Minibinder variants against an MGMT family protein

The target is an MGMT family protein from Pseudomonadota.

Target sequence: MVATATLTTVAGRETAILRAIRALPRGKLASYGEIARRAGLPGRARLVGSTLRKVADQRVPWHRVTAAQGRIAFAAGSAPFHEQVRRLQREGWDVKNGRVVVSRGSVDEMDRLLWVPKG

Starting binder sequence: LSKRDRDIIIEFVNDMKDLVNTPGTTVAQMEESLSEYVETDPHLAGIFYKIFYKFLRIFLALQ

All structures and binding effects described here are computed predictions, and none has been measured in an experiment.

The first mutant, Asp15Tyr in the binder's first helix, is predicted to bind far worse than the starting design. Asp15 lies against target Gly43 and Ala45 and hydrogen bonds to the Ala45 backbone, whereas the tyrosine mutant cannot be placed reliably on the target. A bulky ring probably cannot reproduce that close approach to the main chain. The starting design remains the template, the best design so far and the one on which the next mutation is made.

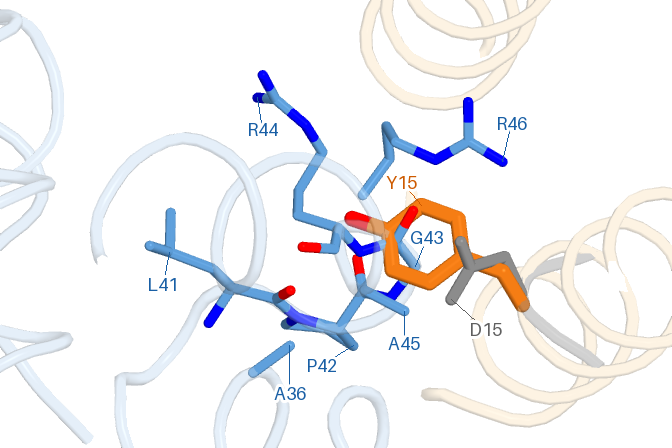
Asp15Tyr laid onto the template's pose, with the old side chain in gray, the new one in orange and target residues, including Gly43, Arg44 and Ala45, in blue. Each close-up shows one of several predicted models, with close polar atoms joined by dashes; the text goes by what most predictions agree on, which may be fewer bonds.

Asp18Trp, a turn further along the same helix, is predicted to impair binding. The aspartate touches target Arg37 and Pro42 and forms a salt bridge with the arginine. With tryptophan, no dependable binding mode emerges. Either the lost charge or the added bulk could be responsible.

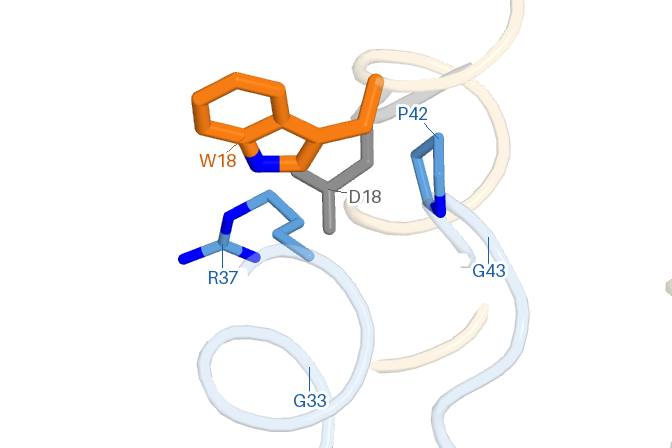
Asp18Trp beside target Gly33, Arg37, Pro42 and Gly43.

With Asp18Leu, predicted affinity is far lower than the template's. Leucine cannot pair with target Arg37 either, and the binder's placement is again uncertain. Since the smaller hydrophobic residue does no better than the larger one, the missing carboxylate is a likelier cause than size, and Asp18 stays.

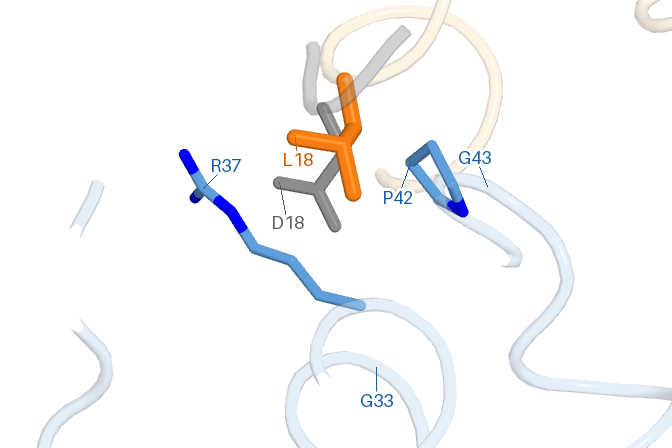
Asp18Leu with target Arg37, Pro42 and Gly43.

Thr40Asp, in the binder's second helix, is predicted to improve binding. Threonine simply rests against Arg46, a residue in a target helix, while aspartate forms a salt bridge with it. Elsewhere, binder Glu32 loses its packing against target Arg44 but keeps their charge pairing. The new bridge, gained with little change in side-chain size, appears to outweigh that cost, and this mutant becomes the template.

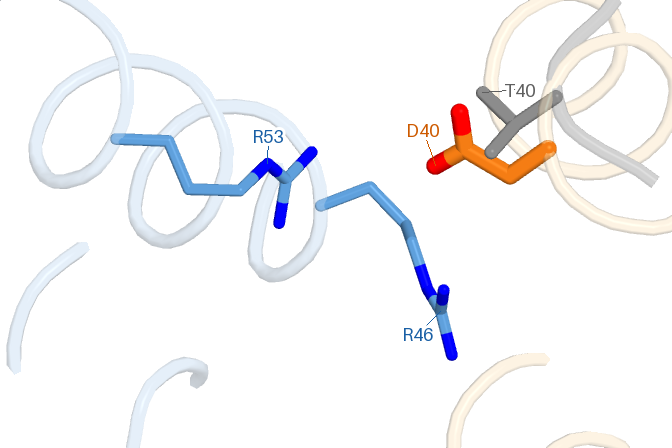
Thr40Asp with target Arg46 and Arg53.

Glu11Lys reverses a charge in the first helix and brings a large predicted loss. In the template, Glu11 sits against target Ala45 and forms a salt bridge with Arg46. Lysine makes no consistent contact with the target, and the binder adopts a different pose. Replacing attraction to Arg46 with repulsion plausibly unsettles the original arrangement.

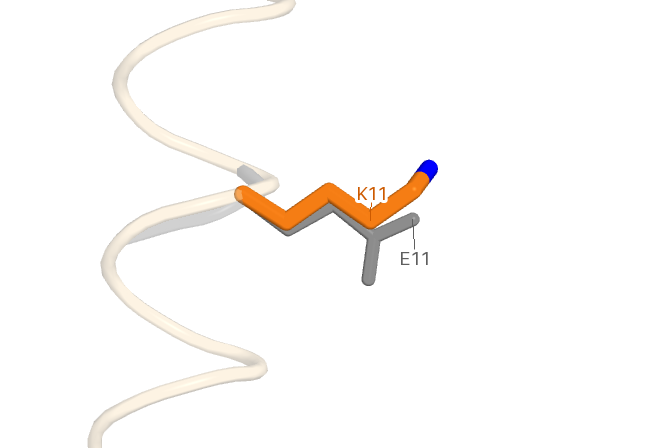
Glu11Lys with the template binder laid onto the mutant's pose, where no target residue is near enough to be drawn.

Asp15Trp is predicted to impair binding severely. The template's aspartate contacts target Gly43 and hydrogen bonds to the backbone of Ala45, but the mutant has no well-defined position on the target. Tryptophan is much larger, and its side chain has no oxygen to accept a hydrogen bond, so it is probably a poor fit so near the target's main chain.

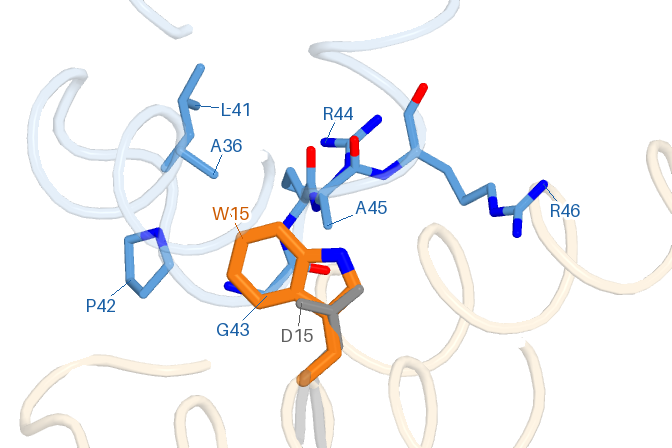
Asp15Trp laid onto the template's pose, among target Ala36 and Leu41 through Arg46.

Asp15Thr puts a small polar residue at the same position and is predicted to bind far worse than the template. No reliable complex is obtained, so there is no sign that threonine takes over the contacts with target Gly43 and Ala45. Bulk alone therefore seems not to explain this position's sensitivity. A neutral hydroxyl on a branched side chain apparently cannot stand in for the carboxylate.

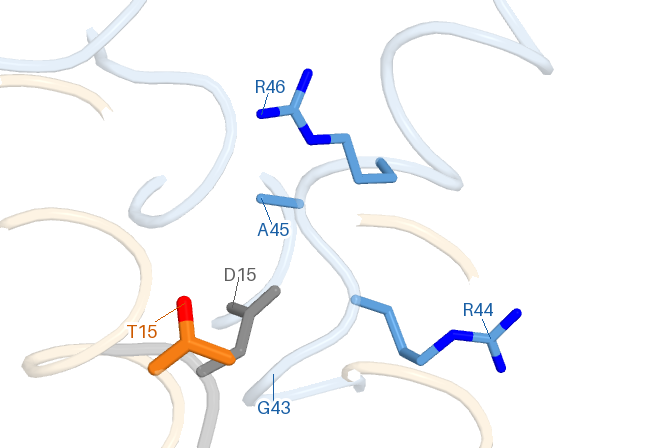
Asp15Thr next to target Gly43, Arg44, Ala45 and Arg46.

Predicted affinity is much lower with Glu32Lys, in the second helix. Glu32 forms a salt bridge with Arg44 in a target loop, and the lysine mutant settles into no trustworthy pose. A positive charge facing that arginine is the likely problem, although a reversal cannot separate the cost of losing the bridge from the cost of adding repulsion.

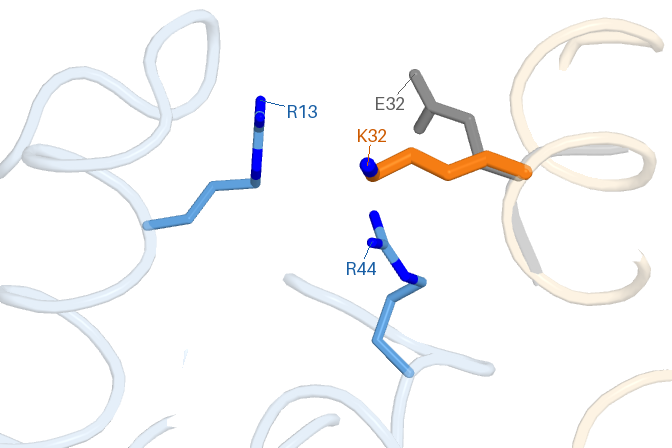
Glu32Lys laid onto the template's pose, with target Arg13 and Arg44.

Ile8Glu, in the first helix, gives a predicted loss. Isoleucine packs against target Arg46, and glutamate exchanges that contact for a salt bridge to the same residue. Arg46 already has acidic partners on the binder, including Glu11 and Asp40, so another may add too little to make up for the lost nonpolar packing. A new salt bridge does not guarantee a predicted gain, and the template keeps Ile8.

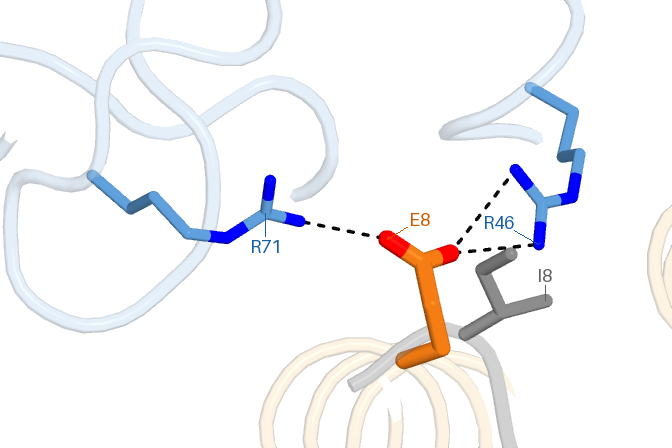
Ile8Glu with target Arg46 and Arg71.

The conservative mutation Asp15Glu is predicted to impair binding greatly. Glutamate keeps the charge and adds only a methylene group, yet the binder can no longer be positioned with any certainty. Taken with the tyrosine, tryptophan and threonine mutants, this suggests that the site needs a carboxylate at just the reach of aspartate, where it can fit against target Gly43 and bond to the Ala45 backbone.

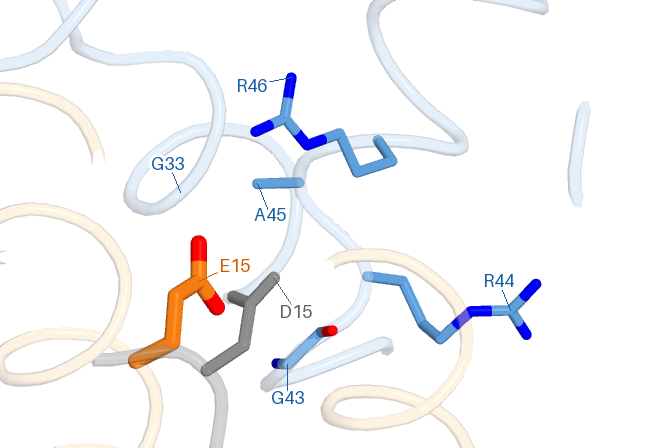
Asp15Glu near target Gly33 and Gly43 through Arg46.

Lys3Glu, near the beginning of the first helix, is predicted to bind better. Lys3 has no lasting target contact in the template, though in the starting design it lies near the like charge of target Arg71. The glutamate only brushes target Arg99, so direct contacts explain little. A better overall charge match with these loop arginines is a reasonable inference. The mutation joins Thr40Asp in the template.

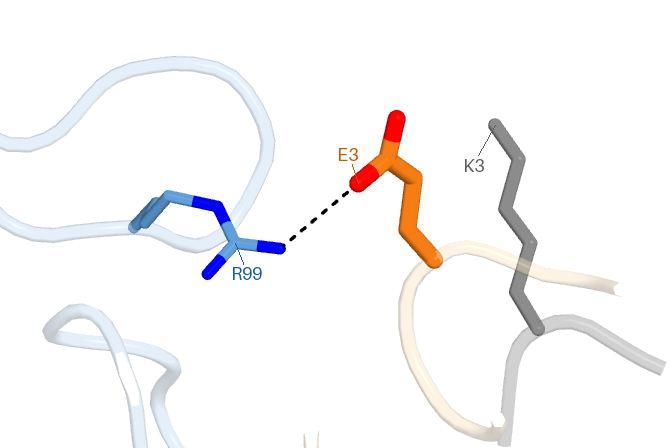
Lys3Glu with target Arg99.

With Ile8Tyr, the modelled interface deteriorates. In the current template, Ile8 makes only glancing contact with target Arg46 and Arg71, and tyrosine touches Arg46 and Ala73 just as lightly. Binder Glu3 gains a salt bridge with target Arg71, and binder Arg4 gains a hydrogen bond to the backbone of target Ala73, so the contacts do not account for the loss. Isoleucine, which has outperformed both an acid and an aromatic residue, is retained.

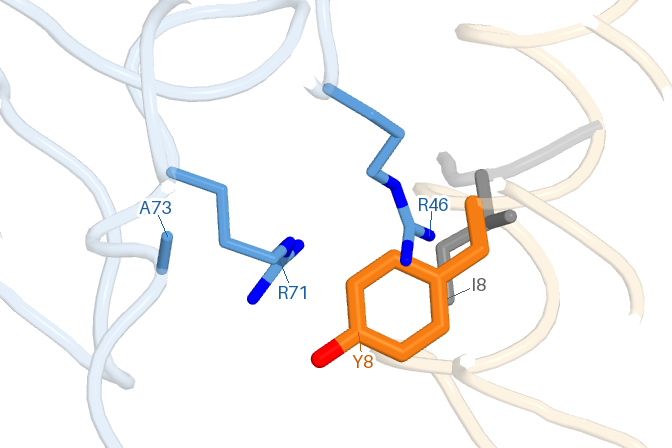
Ile8Tyr with target Arg46, Arg71 and Ala73.

Thr22Val, in the loop after the binder's first helix, leaves predicted affinity about the same. Both side chains lean on target Pro42. Valine has nearly the shape of threonine, with a methyl group in place of the hydroxyl, so this contact seems to depend on shape more than polarity. The mutation is not carried forward.

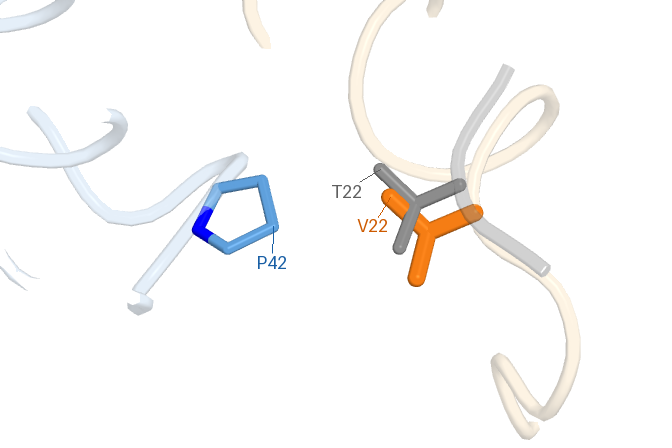
Thr22Val beside target Pro42.

Glu11Val is predicted to bind far worse than the template. Where glutamate packs against target Ala45 and pairs with Arg46, valine merely grazes Ala45. Binder Glu36 also loses its packing against Arg46. The short, uncharged side chain seems to give up both of the glutamate's roles, and its branching close to the backbone may also suit the helix less well.

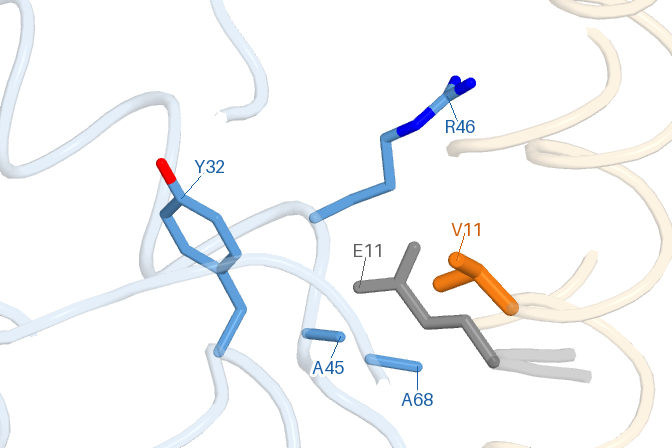
Glu11Val with target Tyr32, Ala45, Arg46 and Ala68.

A longer hydrophobic residue at that position, Glu11Leu, also produces a large predicted loss. Leucine does pack against target Ala45 and Arg46, and binder Glu32 picks up a salt bridge with target Arg13, but the bridge from position 11 to Arg46 is gone. Lysine, valine and leucine all lack the negative charge, which points to that pairing as the main contribution of Glu11. Packing apparently cannot replace it.

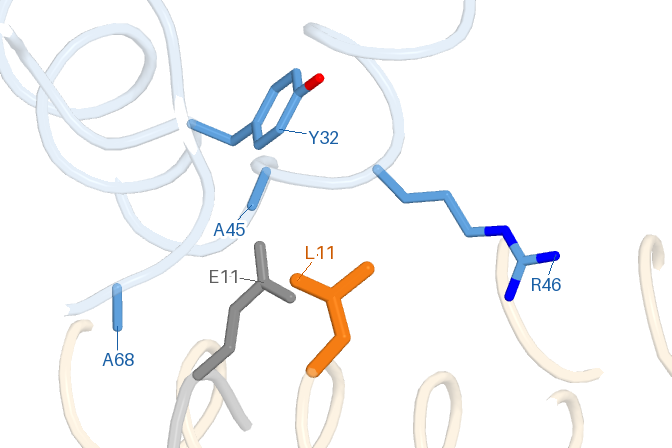
Glu11Leu among target Tyr32, Ala45, Arg46 and Ala68.

Predicted affinity is higher with Asp41Glu, in the loop after the binder's second helix. Both acids form a salt bridge with target Arg46, so the type of contact does not explain the gain. The longer side chain may meet the arginine at a more comfortable distance or angle. The same substitution is costly at position 15, perhaps because a backbone partner adjusts less readily than a flexible arginine. The template now carries Glu41 along with Glu3 and Asp40.

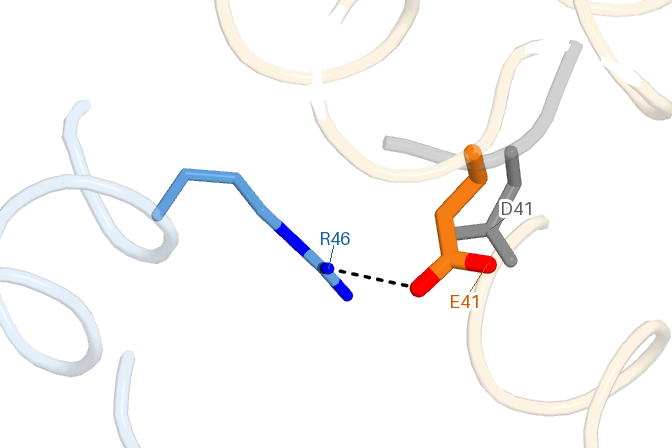
Asp41Glu with target Arg46.

Gly46Asp, in the binder's third helix, makes no appreciable difference to predicted binding. Neither glycine nor aspartate keeps up any contact with the target. Added negative charge seems to offer little where it has no partner, and the template is left as it is.

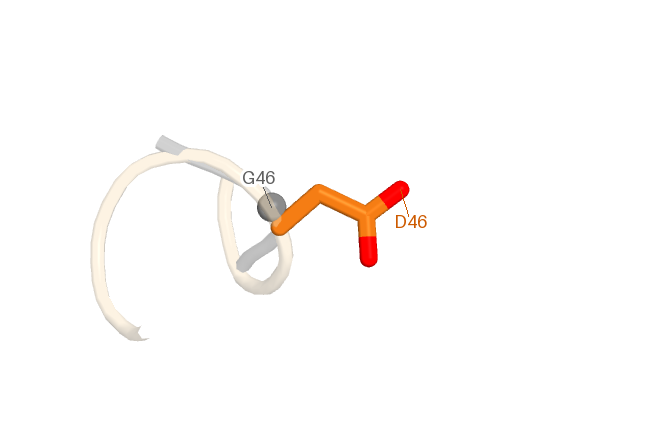
Gly46Asp in the binder, with no target residue close enough to be drawn.

The best design overall combines Lys3Glu, Thr40Asp and Asp41Glu. It is predicted to bind far better than the starting design, and its interface is modelled with confidence.

Final binder sequence: LSERDRDIIIEFVNDMKDLVNTPGTTVAQMEESLSEYVEDEPHLAGIFYKIFYKFLRIFLALQ

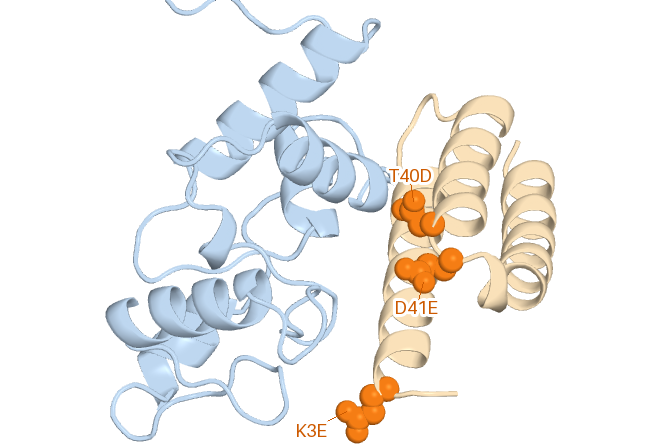
The whole final complex, with the target in pale blue, the binder in pale orange and the side chains changed by Lys3Glu, Thr40Asp and Asp41Glu as orange spheres.

For this target, the predictions favor an acidic binder face whose carboxylates are matched to particular arginines. Target Arg46 is the hub, forming salt bridges with binder Glu11, Asp40 and Glu41 and packing against binder Glu36 and Tyr37. Target Arg44 pairs with binder Glu32 and Glu36, and target Arg37 with binder Asp18. In the final model, binder Asp7 bridges to target Arg71 and Arg99, and binder Glu3 also pairs with Arg99. The mutants support acids at binder positions 3, 11, 18, 32 and 40, and glutamate over aspartate at 41, while the roles of positions 7, 36 and 37 rest on modelled contacts alone.

Around target Pro42, Gly43 and Ala45, the predictions favor a close fit. Binder position 15 calls for aspartate, which bonds to the target backbone and is not replaceable even by glutamate. Binder Leu19 packs against Pro42 and Gly43, and binder Ser33 hydrogen bonds to the Gly43 backbone, though neither is varied here. Threonine and valine serve about equally at position 22, and isoleucine is the best of the residues tried at position 8.

The changes the predictions disfavor are lysine at binder position 11 or 32, hydrophobic replacements for the acids at 11 and 18, and any change in the size or charge of Asp15. Extra acid is not favored everywhere, since it brings a predicted loss at position 8 and no change at binder position 46. The predicted gains come from placing a carboxylate of suitable length near a target arginine while preserving the existing salt bridges and backbone hydrogen bonds.